# Side-chain changes in a minibinder against a Pseudomonas HIT domain-containing protein

The target was a HIT domain-containing protein from Pseudomonas: MDELRVFSNTHWIVTHRRDSRYNGYLVISSEETASGLSDLSDEAMSTLGLVMKTSERLLAKVYSPYKVMFYKLGFSPGFNAHFHVAPVSEDLLAEISKHPGYSDNPDGNDAIVFLSREYCERPLTAGEAEKQLSTVHLLRASL

The starting binder was an 81-residue minibinder: MDLNLLRFEEEDGLVQAALYEDDEGWKLAVIFSPKNPKTGKIDWEYASAITVPIPEPPKTEAEFKAAAEAGKAEILEKLAQ

Backbone model:
Amino acid sequence: MDELRVFSNTHWIVTHRRDSRYNGYLVISSEETASGLSDLSDEAMSTLGLVMKTSERLLAKVYSPYKVMFYKLGFSPGFNAHFHVAPVSEDLLAEISKHPGYSDNPDGNDAIVFLSREYCERPLTAGEAEKQLSTVHLLRASL
Amino acid sequence: MDLNLLRFEEEDGLVQAALYEDDEGWKLAVIFSPKNPKTGKIDWEYASAITVPIPEPPKTEAEFKAAAEAGKAEILEKLAQ
């Protein structure tokens, strides 16, 4: 956790997603144990907007993406409330459009699924883990 | 002056370097992201990285850039194997 932390405040920790080969895929996680936003303290919720703004500014600065995408799912039990944040590049969209399992005119839903299935959901190789760690240090230095 | 981050673009891509310290000492994280020759844009998904142990932080921007260039060269040598 600490190795992948990019920044934090009292209520939220922003980390690089552990199983992601897609550089800059961040997770904003609550320090509180509640899984739903309505169960979080007012204090935590009052700081969330600035955490999101900081995350977007950071990814825009480093990657100059087409868009910074935010989404919250939370179907799996046992996790604190969290958001996914990823820099969607034009190259990513082009990759999706050429992949036979995906739309040739991708939208944000396609990007969410593509990133999860094609860049995550397996253990990283040693080389991929080194790149991820280097990315974390780059992001920290870029704040 | 805080010399912890360096970024520069070359003909073949983008070099980014971040200075940090861990339990083993000072390190330089070097990331090279190649340029797509068809679009001229940085191909972030093909980025490669190396971690370079260094005995002490670079004292000048020129020293920092030289260390980052050495890291890039090492990345390219590994890719050419």

Every structure and every effect on binding described here was a computational prediction, and none was measured.

1. The first design carried R7Q, in strand 1 of the binder, where the arginine had hydrogen-bonded to the backbone of target V62. The variant's predicted grip on the target was no tighter or looser than before. The shorter glutamine found no lasting partner, which suggested that the arginine's hydrogen bond was worth little, as is common for polar contacts that compete with water. The starting binder remained the current lead.

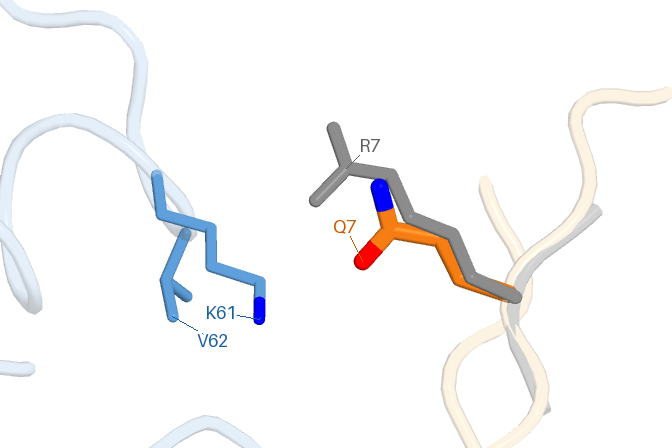
Binder change R7Q near target K61 and V62, with the old side chain in gray, the new one in orange and the target residues in blue. In every panel, a dashed line is a polar contact in that particular model; the text follows the consensus of the predictions, so the two can differ.

2. A29H put a histidine in strand 3 of the binder, where the alanine's methyl group had rested against target S134. With this change, predicted binding fell sharply. The binder could no longer be placed on the target with confidence, so there were no new contacts to read. Most likely an imidazole ring did not fit in the space the methyl had occupied, and the alanine was kept.

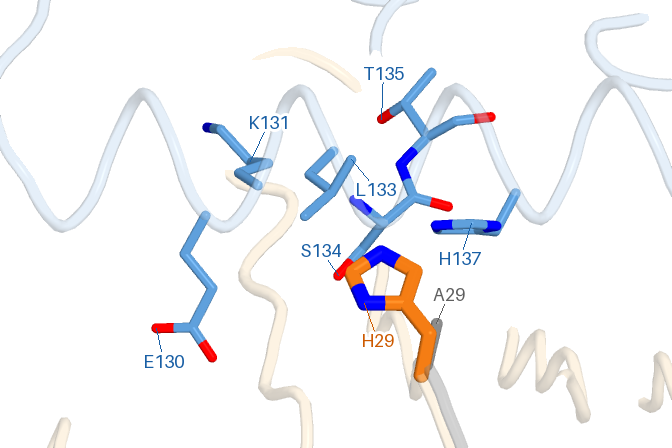
The A29H variant laid onto the earlier design's pose, with target L133, S134, T135 and H137 among the residues drawn.

3. A47P changed a binder loop residue whose backbone had hydrogen-bonded to target K131. All told, the variant was predicted to bind far more weakly, and it gave no dependable model of the complex. Proline lacks an amide hydrogen and restricts the backbone angles, so it may have removed that bond directly or bent the loop away from the shape needed to make it. The change was dropped.

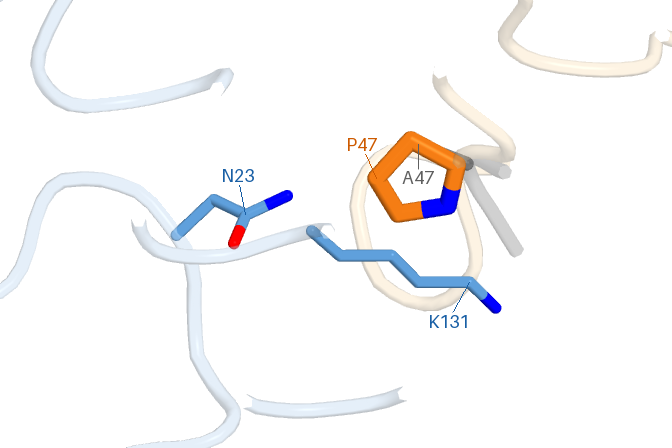
Binder change A47P, shown with target N23 and K131.

4. D43M replaced an aspartate in the same binder loop that had sat close to another negative charge, target D91. In silico, this looked like a large upgrade. The methionine only grazed D91, and binder E45 lost its hydrogen bond to target Y119, so added contacts hardly accounted for the gain. The likelier cause was relief of the repulsion between neighboring carboxylates. The D43M design became the current lead.

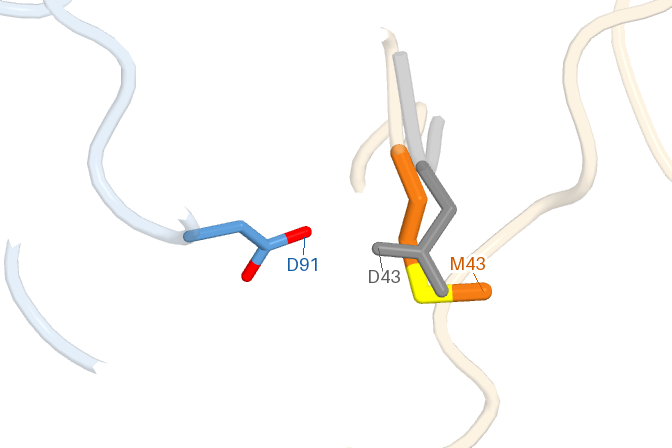
Binder change D43M beside target D91.

5. Y20I, made on the D43M background, replaced a tyrosine in binder strand 2 that had lain against target H137. The computed verdict was a badly impaired binder. No bound arrangement emerged with any certainty, leaving the reason to inference: a shorter, branched isoleucine probably could not reproduce the broad, flat surface that tyrosine offered the histidine. The tyrosine stayed.

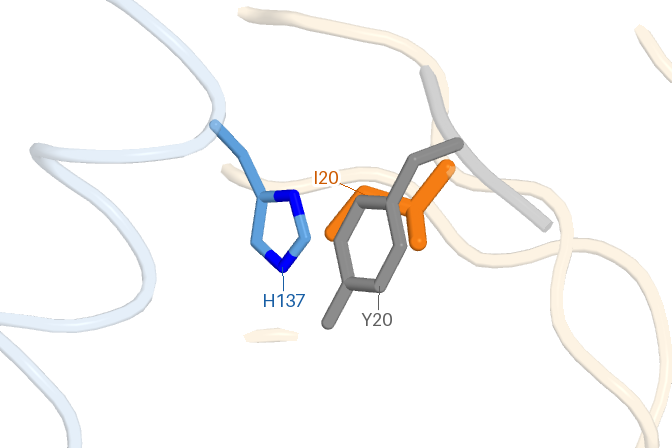
Binder change Y20I beside target H137.

6. A29L returned to the strand 3 alanine that touched target S134, this time with leucine. The modelled grip was far looser than that of the current lead, and the binder's position on the target became uncertain. Since a polar ring and an aliphatic side chain had both failed here, size seemed a better explanation than polarity. The sheet probably approached the target helix too closely for either, and A29 was retained.

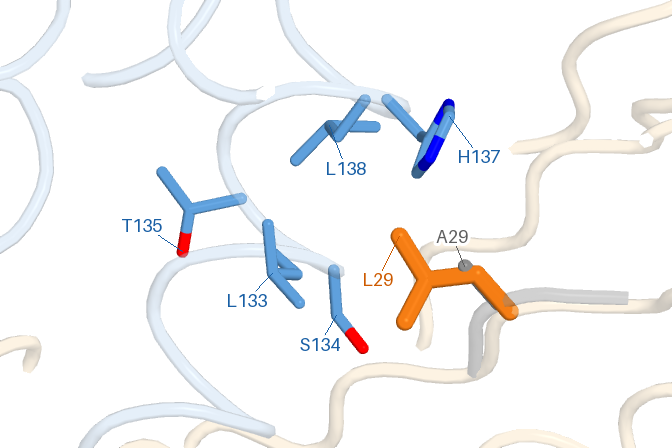
The A29L variant superimposed on the earlier design's pose, with target L133, S134, T135, H137 and L138.

7. W44Y exchanged aromatic residues in the binder loop, where tryptophan had leaned on target Y63 and hydrogen-bonded to its backbone. With tyrosine there, predicted binding went up. Y44 kept the contact with Y63, hydrogen-bonded to the backbone of target V62, and used its own backbone to bond with target N23. The smaller ring may have let the loop settle more comfortably against the target. W44Y joined D43M in the current lead.

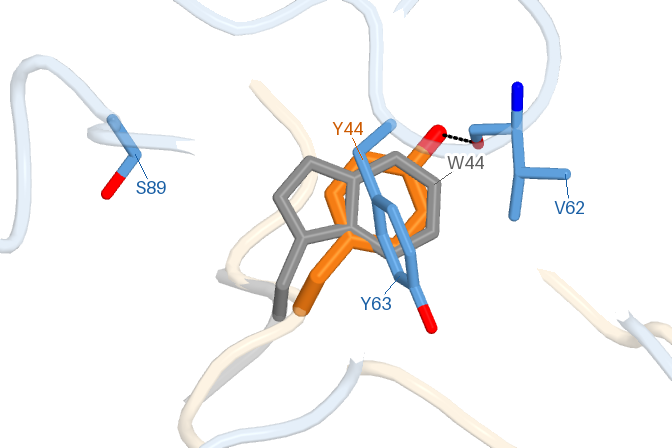
Binder change W44Y, shown with target V62, Y63 and S89.

8. E45I changed the next binder loop residue. The glutamate had touched target Y22 and hydrogen-bonded to S89 and the backbone of L92, while lying near the like charge of D91. Overall, the variant was predicted to bind more strongly. Isoleucine nestled among target Y22, D91, L92 and E95, and its backbone hydrogen-bonded to D91. The backbone of binder Y44 switched partners from target N23 to D91, and binder Y46 came to rest against target E95. Despite its acidic residues, this patch apparently suited a nonpolar side chain, which could cover the hydrocarbon surface without being repelled. E45I was carried forward with D43M and W44Y.

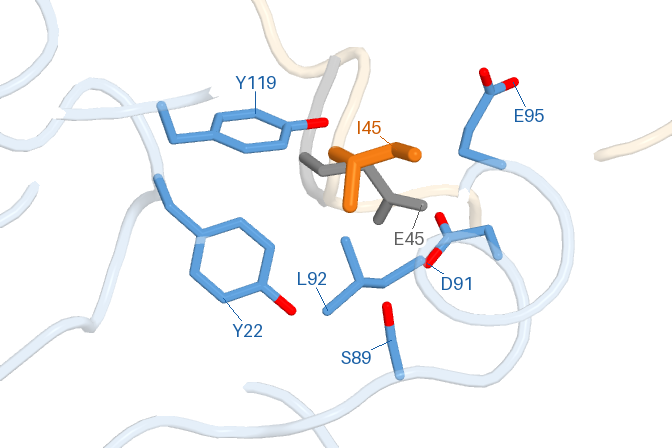
Binder change E45I among target Y22, S89, D91, L92, E95 and Y119.

9. K41R altered a binder loop lysine that had formed a salt bridge with target E90. Checked computationally, it looked like a wash. Arginine still touched E90, but without the salt bridge. Binder M43 gained contact with target D91, while binder Y44 lost its backbone bond to D91 and binder I45 lost contact with target E95. These shifts either offset one another or mattered little, and the current lead kept its lysine.

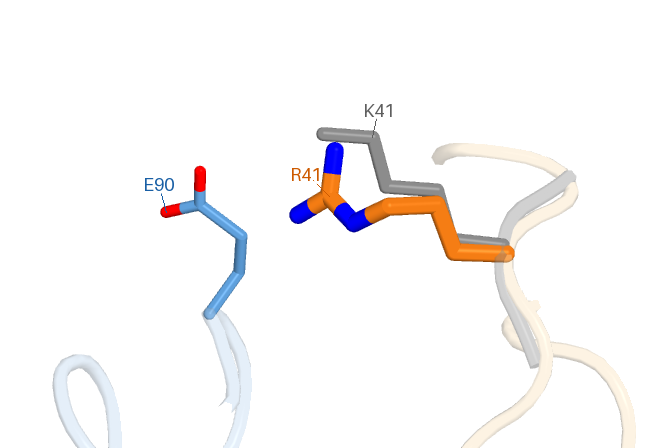
Binder change K41R beside target E90.

10. D2E lengthened an acidic side chain near the binder's N terminus, where the aspartate had only brushed target A141. The predicted verdict was an equivalent binder. Glutamate made no persistent contact with the target, as might be expected for a conservative change at the fringe of the interface. It was not adopted.

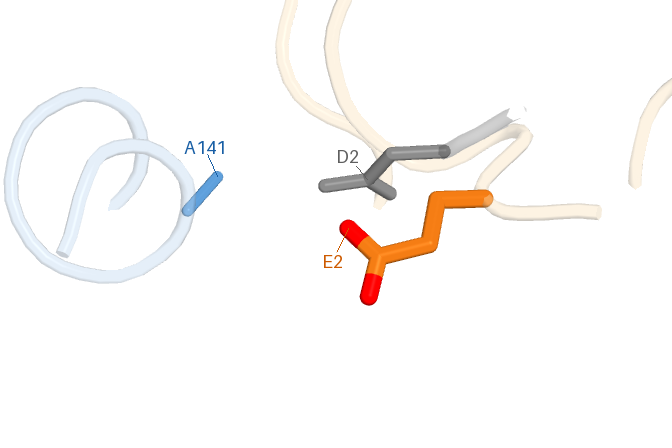
Binder change D2E near target A141.

11. Y44H replaced the binder loop tyrosine, which in the current lead lay against target Y63 and bonded through its backbone to target D91. The variant's expected grip was about the same as before. Histidine preserved the Y63 contact but not the backbone bond. Binder M43 moved into contact with D91, and binder I45 lost its contacts with target L92 and E95. The tyrosine's hydroxyl thus seemed dispensable, but with nothing gained, Y44 stayed.

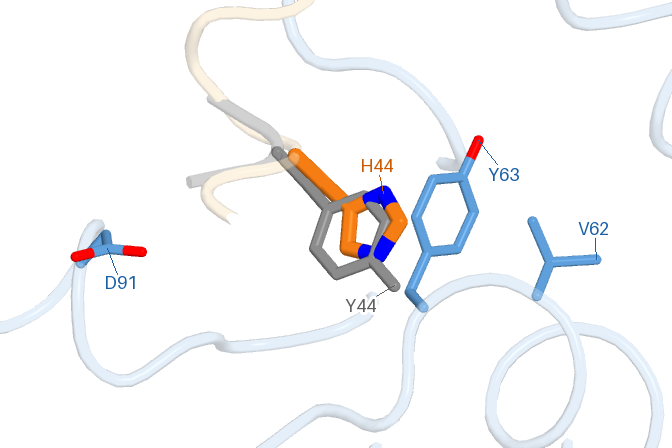
Binder change Y44H, shown with target V62, Y63 and D91.

12. R7I put a branched, nonpolar residue in binder strand 1, in place of the arginine that reached the backbone of target V62. When this change was made, predicted binding stayed put. Isoleucine, like glutamine earlier, had no stable contact with the target. Losing the hydrogen bond to such different replacements at no evident cost strengthened the inference that it contributed little. The current lead was unchanged.

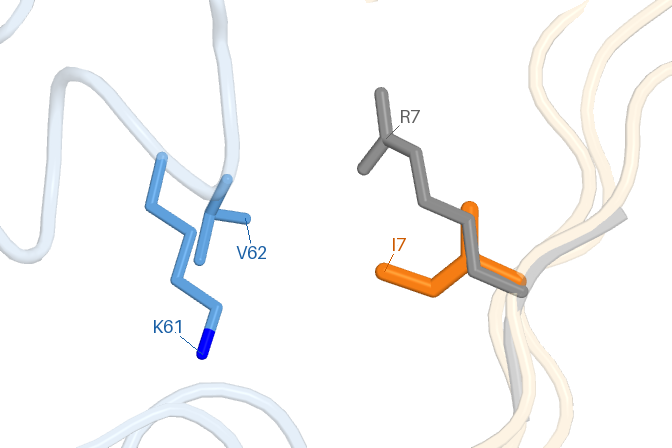
Binder change R7I near target K61 and V62.

13. I45K placed a lysine in the binder loop where isoleucine had contacted target Y22, D91, L92 and E95 and made a backbone hydrogen bond to D91. All told, the variant was computed to bind much more weakly. Lysine formed a salt bridge with E95 and still touched D91 and L92, but the Y22 contact and the backbone bond were gone. Binder Y44 also lost its backbone bond to D91, and binder Y46 lost both its hydrogen bond and its packing with E95. The lysine probably competed with Y46 for E95 and unsettled the loop, costing more than the charge pair returned. Isoleucine, which had now outperformed residues of either charge, was kept.

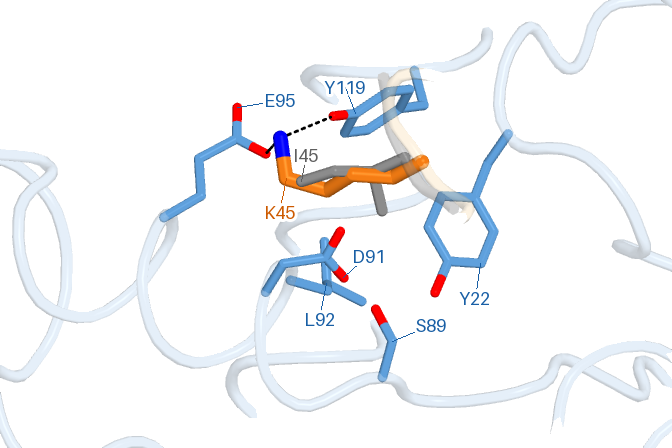
Binder change I45K among target Y22, S89, D91, L92, E95 and Y119.

14. Y44D substituted aspartate for the binder tyrosine that touched target Y63 and made a backbone bond to target D91. In silico, it came out about even with the current lead. The contacts resembled those with histidine: Y63 was still touched, the backbone bond was lost, binder M43 met D91, and binder I45 let go of target L92 and E95. An aromatic ring was apparently unnecessary here, so the earlier gain may have come mostly from removing tryptophan's bulk. The contacts did not explain why an acid was tolerated here when its neighbors at 43 and 45 did better without one. The change was not kept.

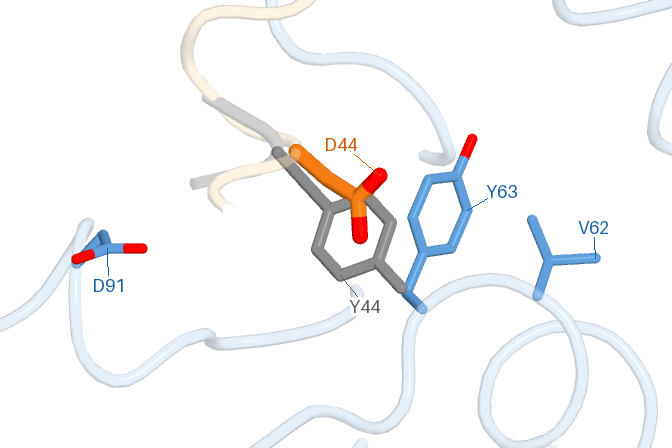
Binder change Y44D, shown with target V62, Y63 and D91.

15. L5N introduced a polar residue into binder strand 1, where leucine had sat against target A141 and S142. The verdict from the prediction was a comparable binder. Asparagine stayed against A141 and hydrogen-bonded to its backbone, but no longer touched S142. Binder A18 and K41 gained packing with target L138 and E90, respectively, while binder Y46 lost its packing with target E95. The exchange appeared roughly even, and the leucine remained.

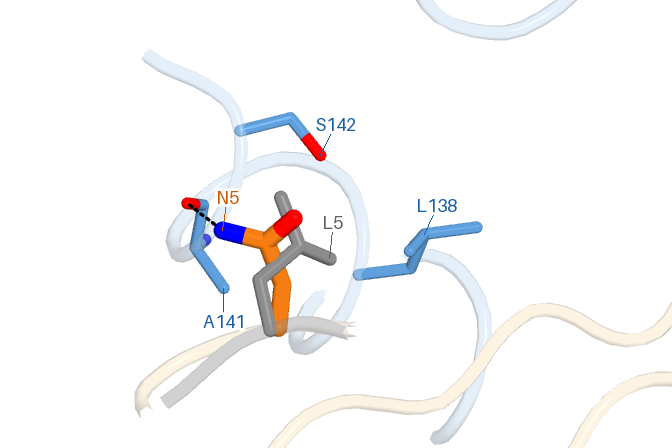
Binder change L5N near target L138, A141 and S142.

16. S48Q lengthened a residue in binder strand 4 that had made only glancing contact with target K131. The predicted grip was neither tighter nor looser than the current lead's. Glutamine engaged K131 no more than serine had, suggesting that its extra length was not directed toward the target, and binder Y46 again lost its packing with target E95 without apparent penalty. The change was left out.

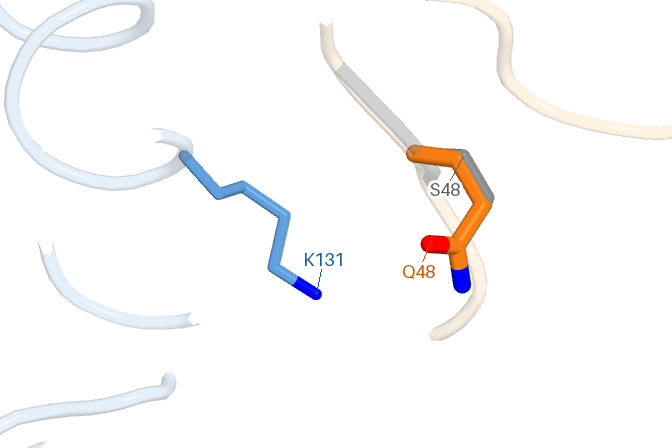
Binder change S48Q beside target K131.

The best of the series was design 8, which combined D43M, W44Y and E45I. It had a confidently modelled interface and was predicted to bind far better than the starting binder.

Its sequence was: MDLNLLRFEEEDGLVQAALYEDDEGWKLAVIFSPKNPKTGKIMYIYASAITVPIPEPPKTEAEFKAAAEAGKAEILEKLAQ

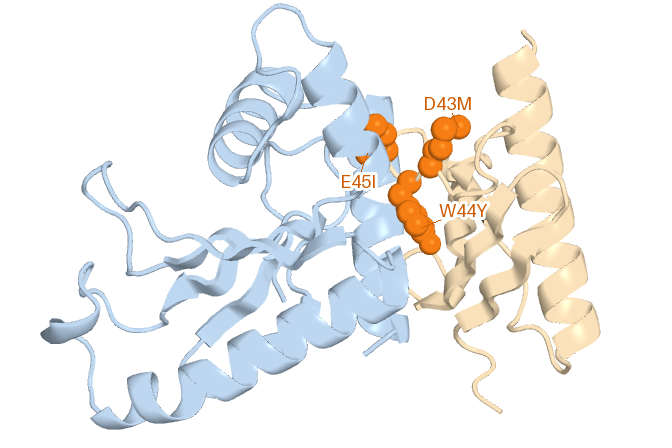
The whole final complex, with the target in pale blue, the binder in pale orange and the side chains changed by D43M, W44Y and E45I as orange spheres.

The predictions favored uncharged side chains at binder positions 43 and 45, facing the acidic stretch around target D91 and E95. Methionine at 43 gave the largest gain, probably by removing a repulsive charge. Position 45 did best with hydrophobic isoleucine against target Y22 and L92, whereas lysine fared badly despite its salt bridge. Between them, position 44 preferred something smaller than tryptophan against target Y63, with tyrosine, histidine and aspartate serving about equally.

Along the target helix bearing K131, S134 and H137, the predictions favored keeping the binder's aromatic Y20, its small A29, and a residue at 47 whose backbone could hydrogen-bond to K131. Binder positions 2, 5, 7, 41 and 48 tolerated the changes tried but gained nothing from them. The features to avoid, by these predictions, were an acid at 43, a charge of either sign at 45, loss of the ring at 20, bulk at 29 and proline at 47.